User: Which surface does this minibinder cover on its target, the plasmid stabilization system protein from Dyadobacter?

Target: MELILEKTFLKELKRCPAFVQKQVESVLESIFRATDIMHVPNCSVMQGKENKAYYRIRVGGYRIGLKYENGVVKIVTIITIQSRGDIYKKFPPK

Starting binder: GRSPEFELEVYKKDGILHVDIRFASGRRWVVRIALDRPEEVYARLERMLERGESFPAIIRYLLRAQ

Structure prediction before any mutation:
């Protein structure tokens, strides 16, 4: 699938522990190789409809917040990475 | 002649670097990232792809090139 890495996500990732950063590298590869969001490990829907939905991916004590757009091209936009306790307060966006 | 295993495009639009890699398998990887050096990124990615470096290595490079 196509990946978009937002600037905010990149800044937040730099502040994460190094082992989380390495795990996120593998997660991004999994998304890249996947043919559908349903095949991405540890990924659950948070909000949305068939062709546009917000998901979270569990990475240890952190969560990656993303938007999935299922159109002619399947696009995953990686929006944020937060602690599991903070993700519900900040994601998905309104 | 031998077909290339990949085609690589790198261009900047609206402050965002667009990386587009098309593989012989038919898979396509598109990454958008806030970087300002398209020529440097192109040259490095081209060498990494020519050496057959893994996807984790390429992702790591892009994330750390910030």
């Amino acid at each position: 699938m196509e990946l978009i890495l937002e600037k905010t996500f990149l800044k937040e990732l730099k502040r994460c522990p190094a082992f989380v950063q390495k795990q996120v590298e593998s997660v991004l590869e999994s998304i890249f190789r996947a043919t559908d969001i349903m095949h991405v490990p540890n990924c659950s829907v948070m909000q949305g409809k068939e062709n546009k939905a917000y998901y979270r991916i569990r990475v240890g004590g952190y969560r990656i917040g993303l938007k999935y757009e299922n159109g002619v091209v399947k696009i995953v936009t990686i929006i944020t990475i937060q602690s599991r306790g903070d993700i519900y307060k900040k994601f998905p966006p309104k | 002649g031998r077909s290339p295993e990949f085609e690589l495009e790198v261009y900047k639009k609206d402050g965002i670097l667009h990386v587009d890699i098309r593989f012989a398998s038919g898979r396509r990887w598109v990454v958008r990232i806030a970087l300002d050096r398209p020529e440097e990124v192109y040259a490095r990615l081209e060498r990494m792809l020519e050496r057959g470096e893994s996807f984790p290595a390429i992702i790591r490079y892009l994330l750390r090139a910030q």

Expert: It covers the target's first strand and the neighbouring helices. The binder's third strand pairs with that strand through backbone hydrogen bonds, while its second helix lies against the helical surface. The target offers hydrophobic side chains there, including L5, L10, L13 and F32, bordered by charged ones such as E2, K7, E25, E29 and R33.

All structures and outcomes here are computed, not measured, with each effect judged by comparing predicted interfaces. Every step is compared with the reference, meaning the best design so far.

User: What does the binder mutation I33->Y do?

Expert: It ranks lower than the starting design. Binder I33, on the third strand, rests against target L10, and with tyrosine there is no reliable placement of the binder. A larger ring with a polar tip may fit poorly where a compact aliphatic side chain sits.

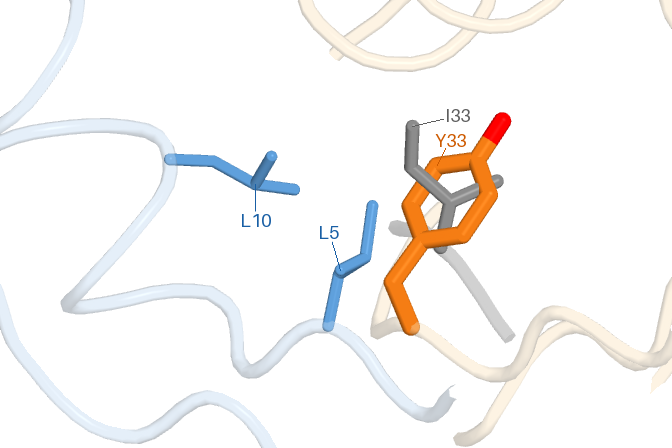
I33->Y beside target L5 and L10, with the old side chain in gray, the new one in orange and target residues in blue. These views use one predicted model apiece and draw its polar contacts as dashes; the text follows the consensus of the predictions, so the two can differ.

User: And R60->I, on the binder's second helix?

Expert: That is predicted to diminish binding sharply. The arginine lies against target E25 and forms a salt bridge with it. Isoleucine is shorter and uncharged, so losing that pairing is a likely cause, although the variant's position is too uncertain to show new contacts.

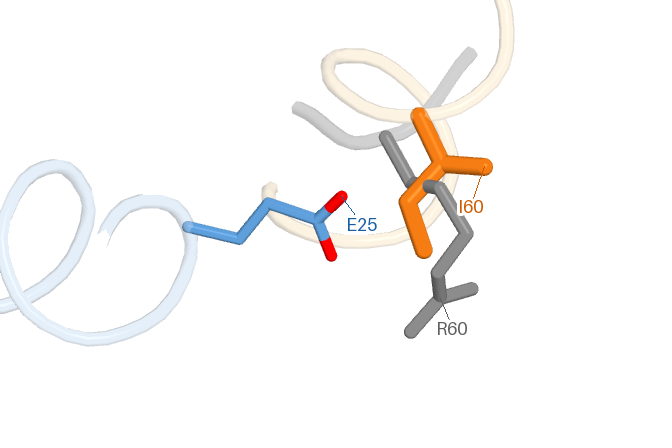
R60->I shown with target E25.

User: How about R27->E, L63->H and Q66->M together?

Expert: The combination ranks lower. In the reference, binder R27 on the third strand touches target R33, binder L63 on the second helix meets target L10 and L13, and the binder's terminal Q66 also reaches L10. The variant has no dependable docking arrangement. Histidine may be too polar for those leucines, but this step cannot single out a mutation.

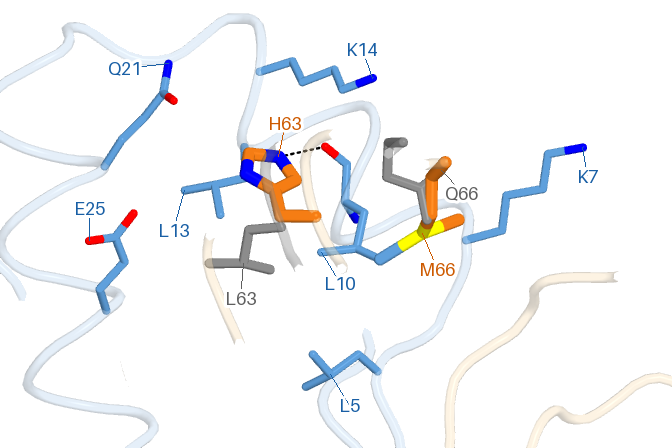
L63->H and Q66->M among target residues including L10, L13 and K14.

User: What happens with V31->E?

Expert: The design ranks far lower, so the starting sequence remains the reference. Binder V31 sits on the pairing strand against target L5, and with glutamate the prediction does not settle on a complex. Pressing a charge against leucine probably strips away its water without supplying a partner.

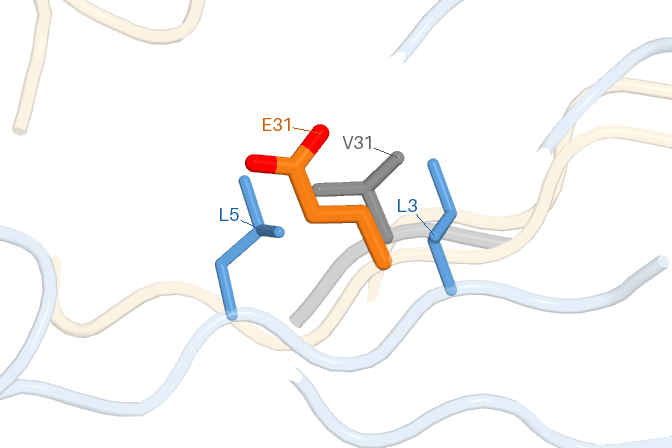
V31->E near target L3 and L5, with the variant laid onto the earlier design's pose.

User: Suppose the step is R2->L, I16->V and P56->K.

Expert: It ranks higher, and all three mutations carry into the new reference. Binder positions 2, in a loop, and 16, on the second strand, have no consistent target contact before or after. On the binder's second helix, P56 touches target E29, whereas K56 lies along target E25 and S26 and hydrogen bonds to S26. That is the visible difference, but the gain belongs to the group.

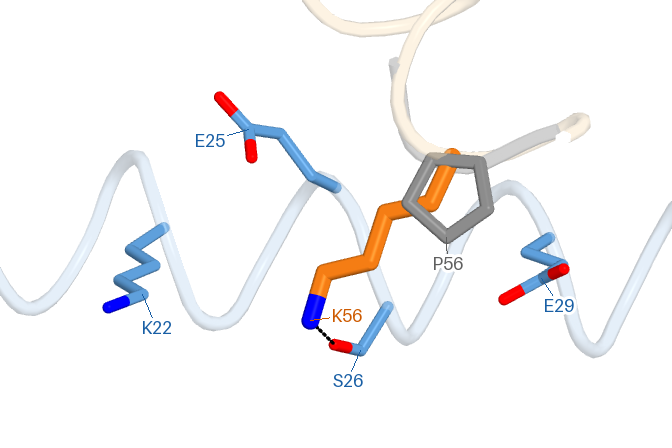
P56->K with target K22, E25, S26 and E29.

User: What about R27->E by itself?

Expert: This mutation is predicted to boost binding and is kept. Binder R27 sits close to target R33, positive beside positive, while the glutamate only grazes it. Relief of repulsion in this pose is a plausible reason, since no salt bridge forms there. Elsewhere, binder R32 gains a salt bridge with target E2, and binder V31 loses its contact with target L5.

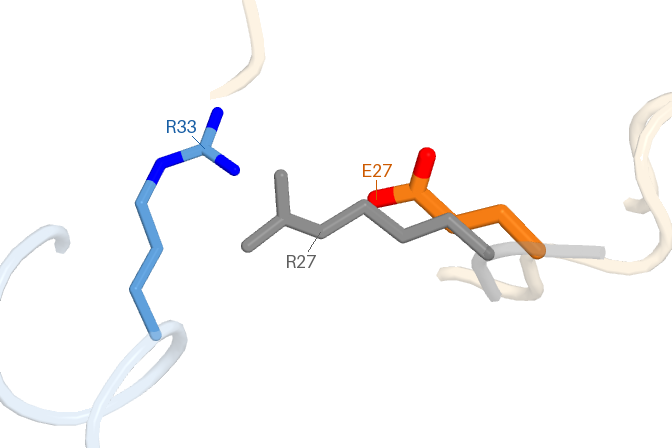
R27->E next to target R33.

User: How does W29->L fare, on the same strand?

Expert: It ranks far higher and becomes the reference. The tryptophan leans on target F32, while the leucine settles against target L3 and L5, and the binder shifts its pose. Binder F23 and E27 now meet target F32, and binder V16 reaches target K7. In exchange, binder V30 and R32 give up contacts with target E2, and R32 loses a backbone hydrogen bond to target L3.

The smaller side chain seems to let the binder seat itself better along the target's strand. A bulkier hydrophobic residue does not necessarily make a better interface.

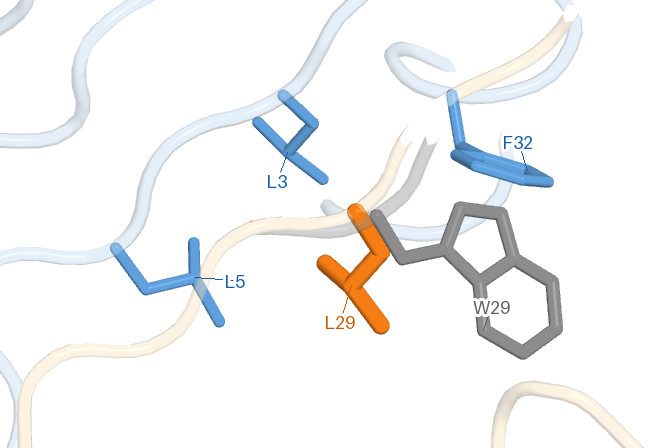
W29->L with target L3, L5 and F32, with the old binder laid onto the new pose.

User: What if V16->I restores the original residue there?

Expert: The ranking is essentially unchanged, and valine stays. Both side chains touch target K7, so the extra carbon appears to add little.

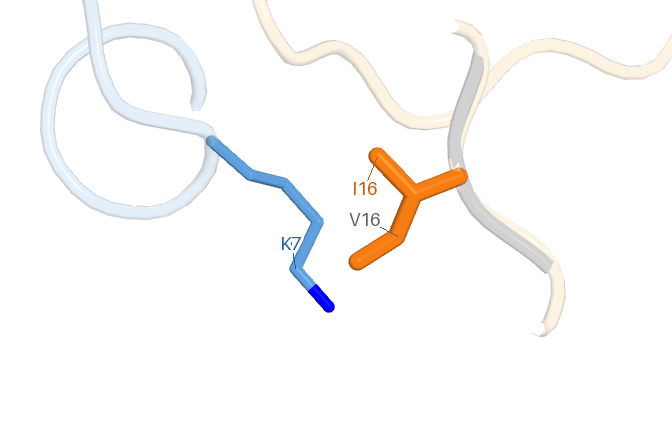
V16->I beside target K7.

User: And E27->R, A34->D and K56->P in one step?

Expert: They rank about level with the reference and are not adopted. Binder R27 keeps the contact with target F32 and adds R33. In the loop after the pairing strand, binder D34 still touches target K7 and gains a salt bridge with K11. Proline keeps a contact with target E29 but loses the lysine's salt bridge to it and its contacts with E25 and S26, while binder I59 picks up E25. These gains and losses may cancel, or each may be minor.

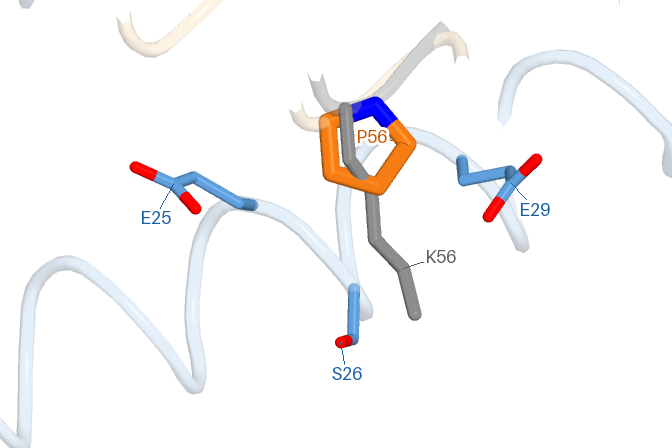
K56->P with target E25, S26 and E29.

User: What comes of E27->Y, Y42->K and R64->A?

Expert: Predicted binding holds steady, so the reference stands. The new tyrosine touches target R33 as well as F32. Binder position 42, on the first helix, has no lasting target contact with either residue, and position 64, on the second helix, only brushes target K14 as arginine or alanine.

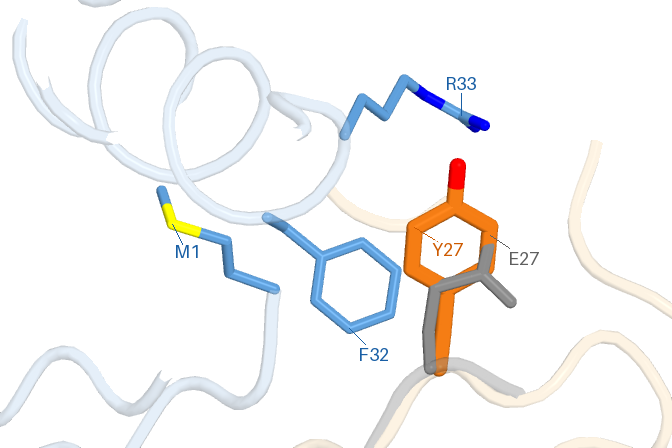
E27->Y near target M1, F32 and R33.

User: What does E27->R do alone?

Expert: It makes no clear difference to the ranking, and glutamate is retained. Both residues lie against target F32, and arginine adds a hydrogen bond to its backbone. The earlier advantage of glutamate apparently depends on the pose before W29->L, a reminder that a preference can fade once the surroundings change.

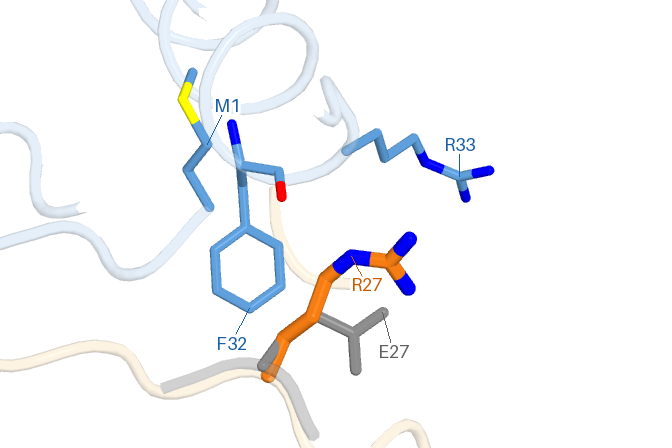
E27->R with target M1, F32 and R33.

User: How about A24->S, A34->N and K56->P?

Expert: This set ranks about the same and is left behind. Binder loop position 24 makes no regular target contact either way, and asparagine touches target K7 as alanine does. Proline again keeps only a contact with target E29. Meanwhile, binder I59 meets target E25, the backbone of binder G1 hydrogen bonds to target R33, and binder Q66 loses target K11. The lysine's polar contacts look dispensable in this setting.

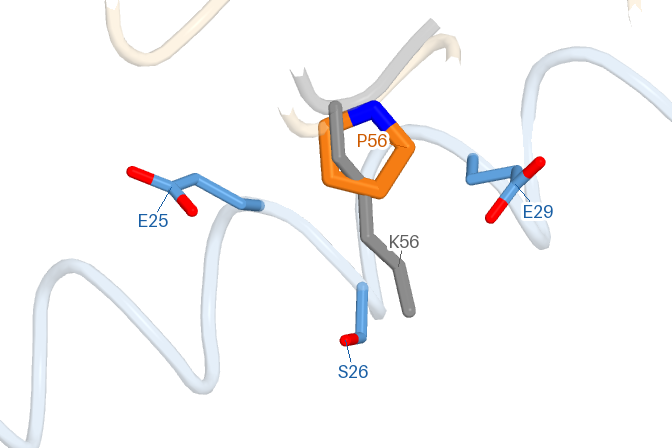
K56->P beside target E25, S26 and E29.

User: What is the result of L29->R, F55->Y and Q66->A?

Expert: Together they are predicted to diminish binding greatly, and none is kept. In the reference, binder L29 meets target L3 and L5, and binder F55, on the second helix, nestles among target L3, L28, E29 and F32. Binder Q66 touches target L10 and K11, with hydrogen bonds to the L10 backbone and to K14. The variant cannot be placed with confidence. Adding a charge and a hydroxyl to a largely hydrophobic patch could explain this, as could trimming the glutamine, but their shares are unknown.

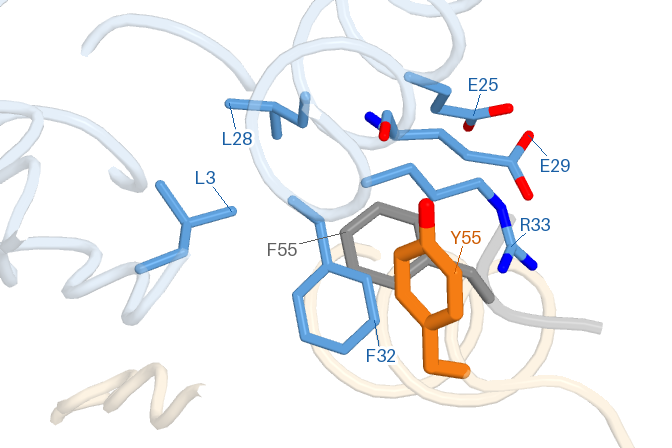
F55->Y among target residues including L3, L28, E29 and F32, with the variant laid onto the earlier design's pose.

User: And R64->Q?

Expert: The design ranks on a par with the reference, which keeps its arginine. Either residue only skims target K14. Binder K56 loses its hold on target S26, and binder Q66 its contact with target K11, at no evident cost.

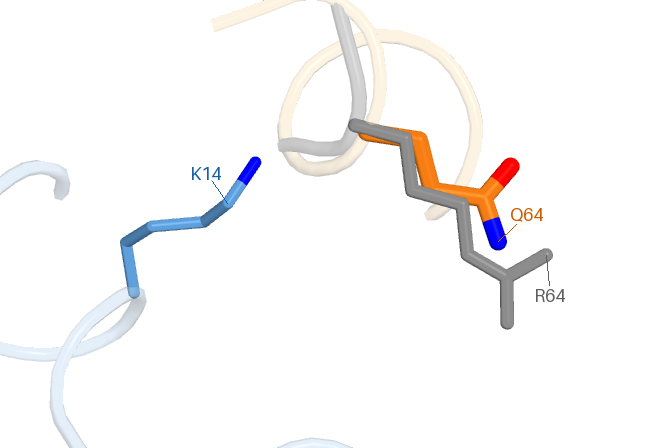
R64->Q next to target K14.

User: How do A34->W, F55->M and R64->A fare?

Expert: They rank far lower and are discarded. Tryptophan still touches target K7, and position 64 stays marginal to target K14. Methionine retains target E29 and F32 but loses L3 and L28. Binder L29 leaves target L5 and gains F32, and binder I59 gains target L28 and E29. Target K7 loses both its contact with binder V16 and its backbone hydrogen bond with binder R32. The missing phenyl ring may loosen the hydrophobic centre, or the tryptophan may disturb the end of the strand pairing; this step does not separate them.

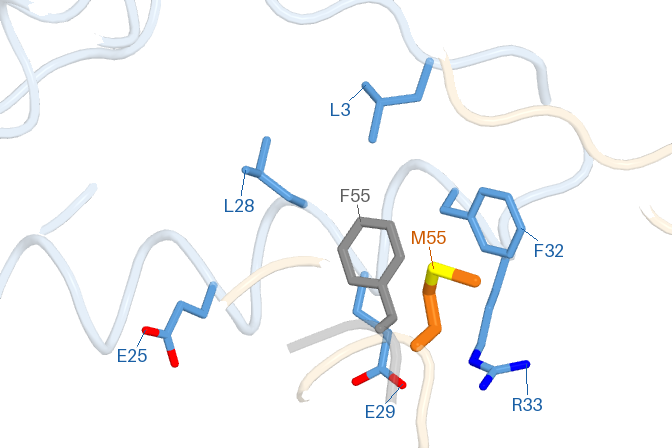
F55->M among target residues including L3, L28, E29 and F32.

User: What about E27->Q?

Expert: Predicted binding is much the same, and the reference is unchanged. Glutamine stays against target F32 and hydrogen bonds to its backbone, while binder K56 lets go of target S26. In this pose, binder position 27 appears indifferent to charge.

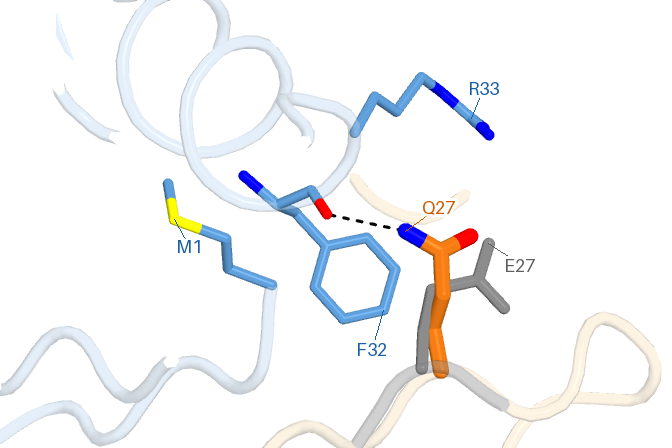
E27->Q near target M1, F32 and R33.

User: What does reversing a charge with K56->E do?

Expert: It ranks about even, so lysine stays. Glutamate still lies along target E25 and S26, but it loses the hydrogen bond to S26 and the salt bridge with E29, and puts a negative charge near E25 and E29. Binder G1, I59 and L63 gain contacts with target R33, E25 and L10, respectively. These might compensate, but the contacts do not fully explain the tolerance.

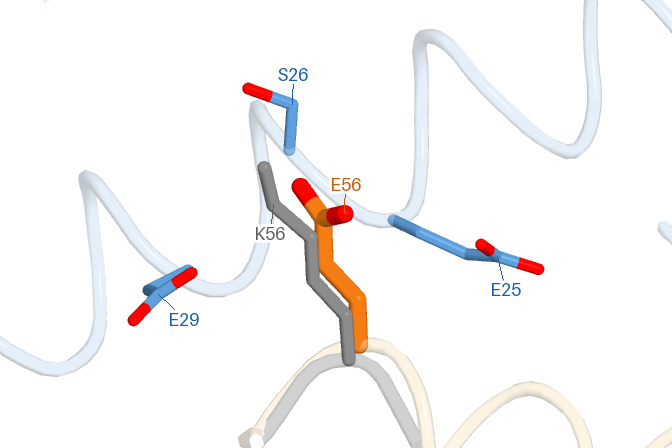
K56->E with target E25, S26 and E29.

User: Which design comes out best overall?

Expert: The one carrying R2->L, I16->V, R27->E, W29->L and P56->K. It ranks far higher than the start, and its interface is predicted with confidence.

Final binder: GLSPEFELEVYKKDGVLHVDIRFASGERLVVRIALDRPEEVYARLERMLERGESFKAIIRYLLRAQ

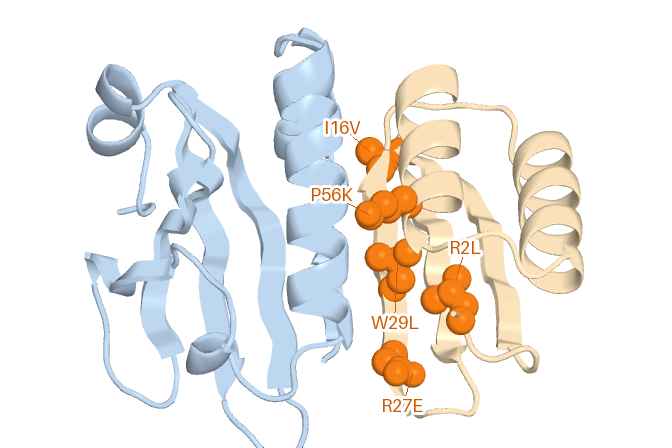
The whole final complex, with the target in pale blue, the binder in pale orange and the side chains that differ from the start as orange spheres.

User: So what does this target want from a binder?

Expert: The predictions favor a strand that pairs with the backbone of target L3, L5 and K7, here through binder R28, V30 and R32, with the arginines also forming salt bridges to target E2 and E6. Along that strand they favor modest aliphatic side chains at binder positions 29, 31 and 33, facing target L3, L5 and L10. Leucine in place of tryptophan at 29 gives the clearest gain, while glutamate at 31 and tyrosine at 33 are choices to avoid.

On the binder's second helix, they favor keeping R60 paired with target E25. Binder F55 in the patch around target L28 and F32, L63 beside target L13, and the terminal Q66 also look worth preserving, though that evidence comes only from combined mutations.

Binder positions 27, 56 and 64 accept quite different side chains in the final pose, and extra polar contacts at the rim bring no clear benefit. Above all, the predictions favor a well-fitted hydrophobic centre beside the paired strand, free of added charge and excess bulk.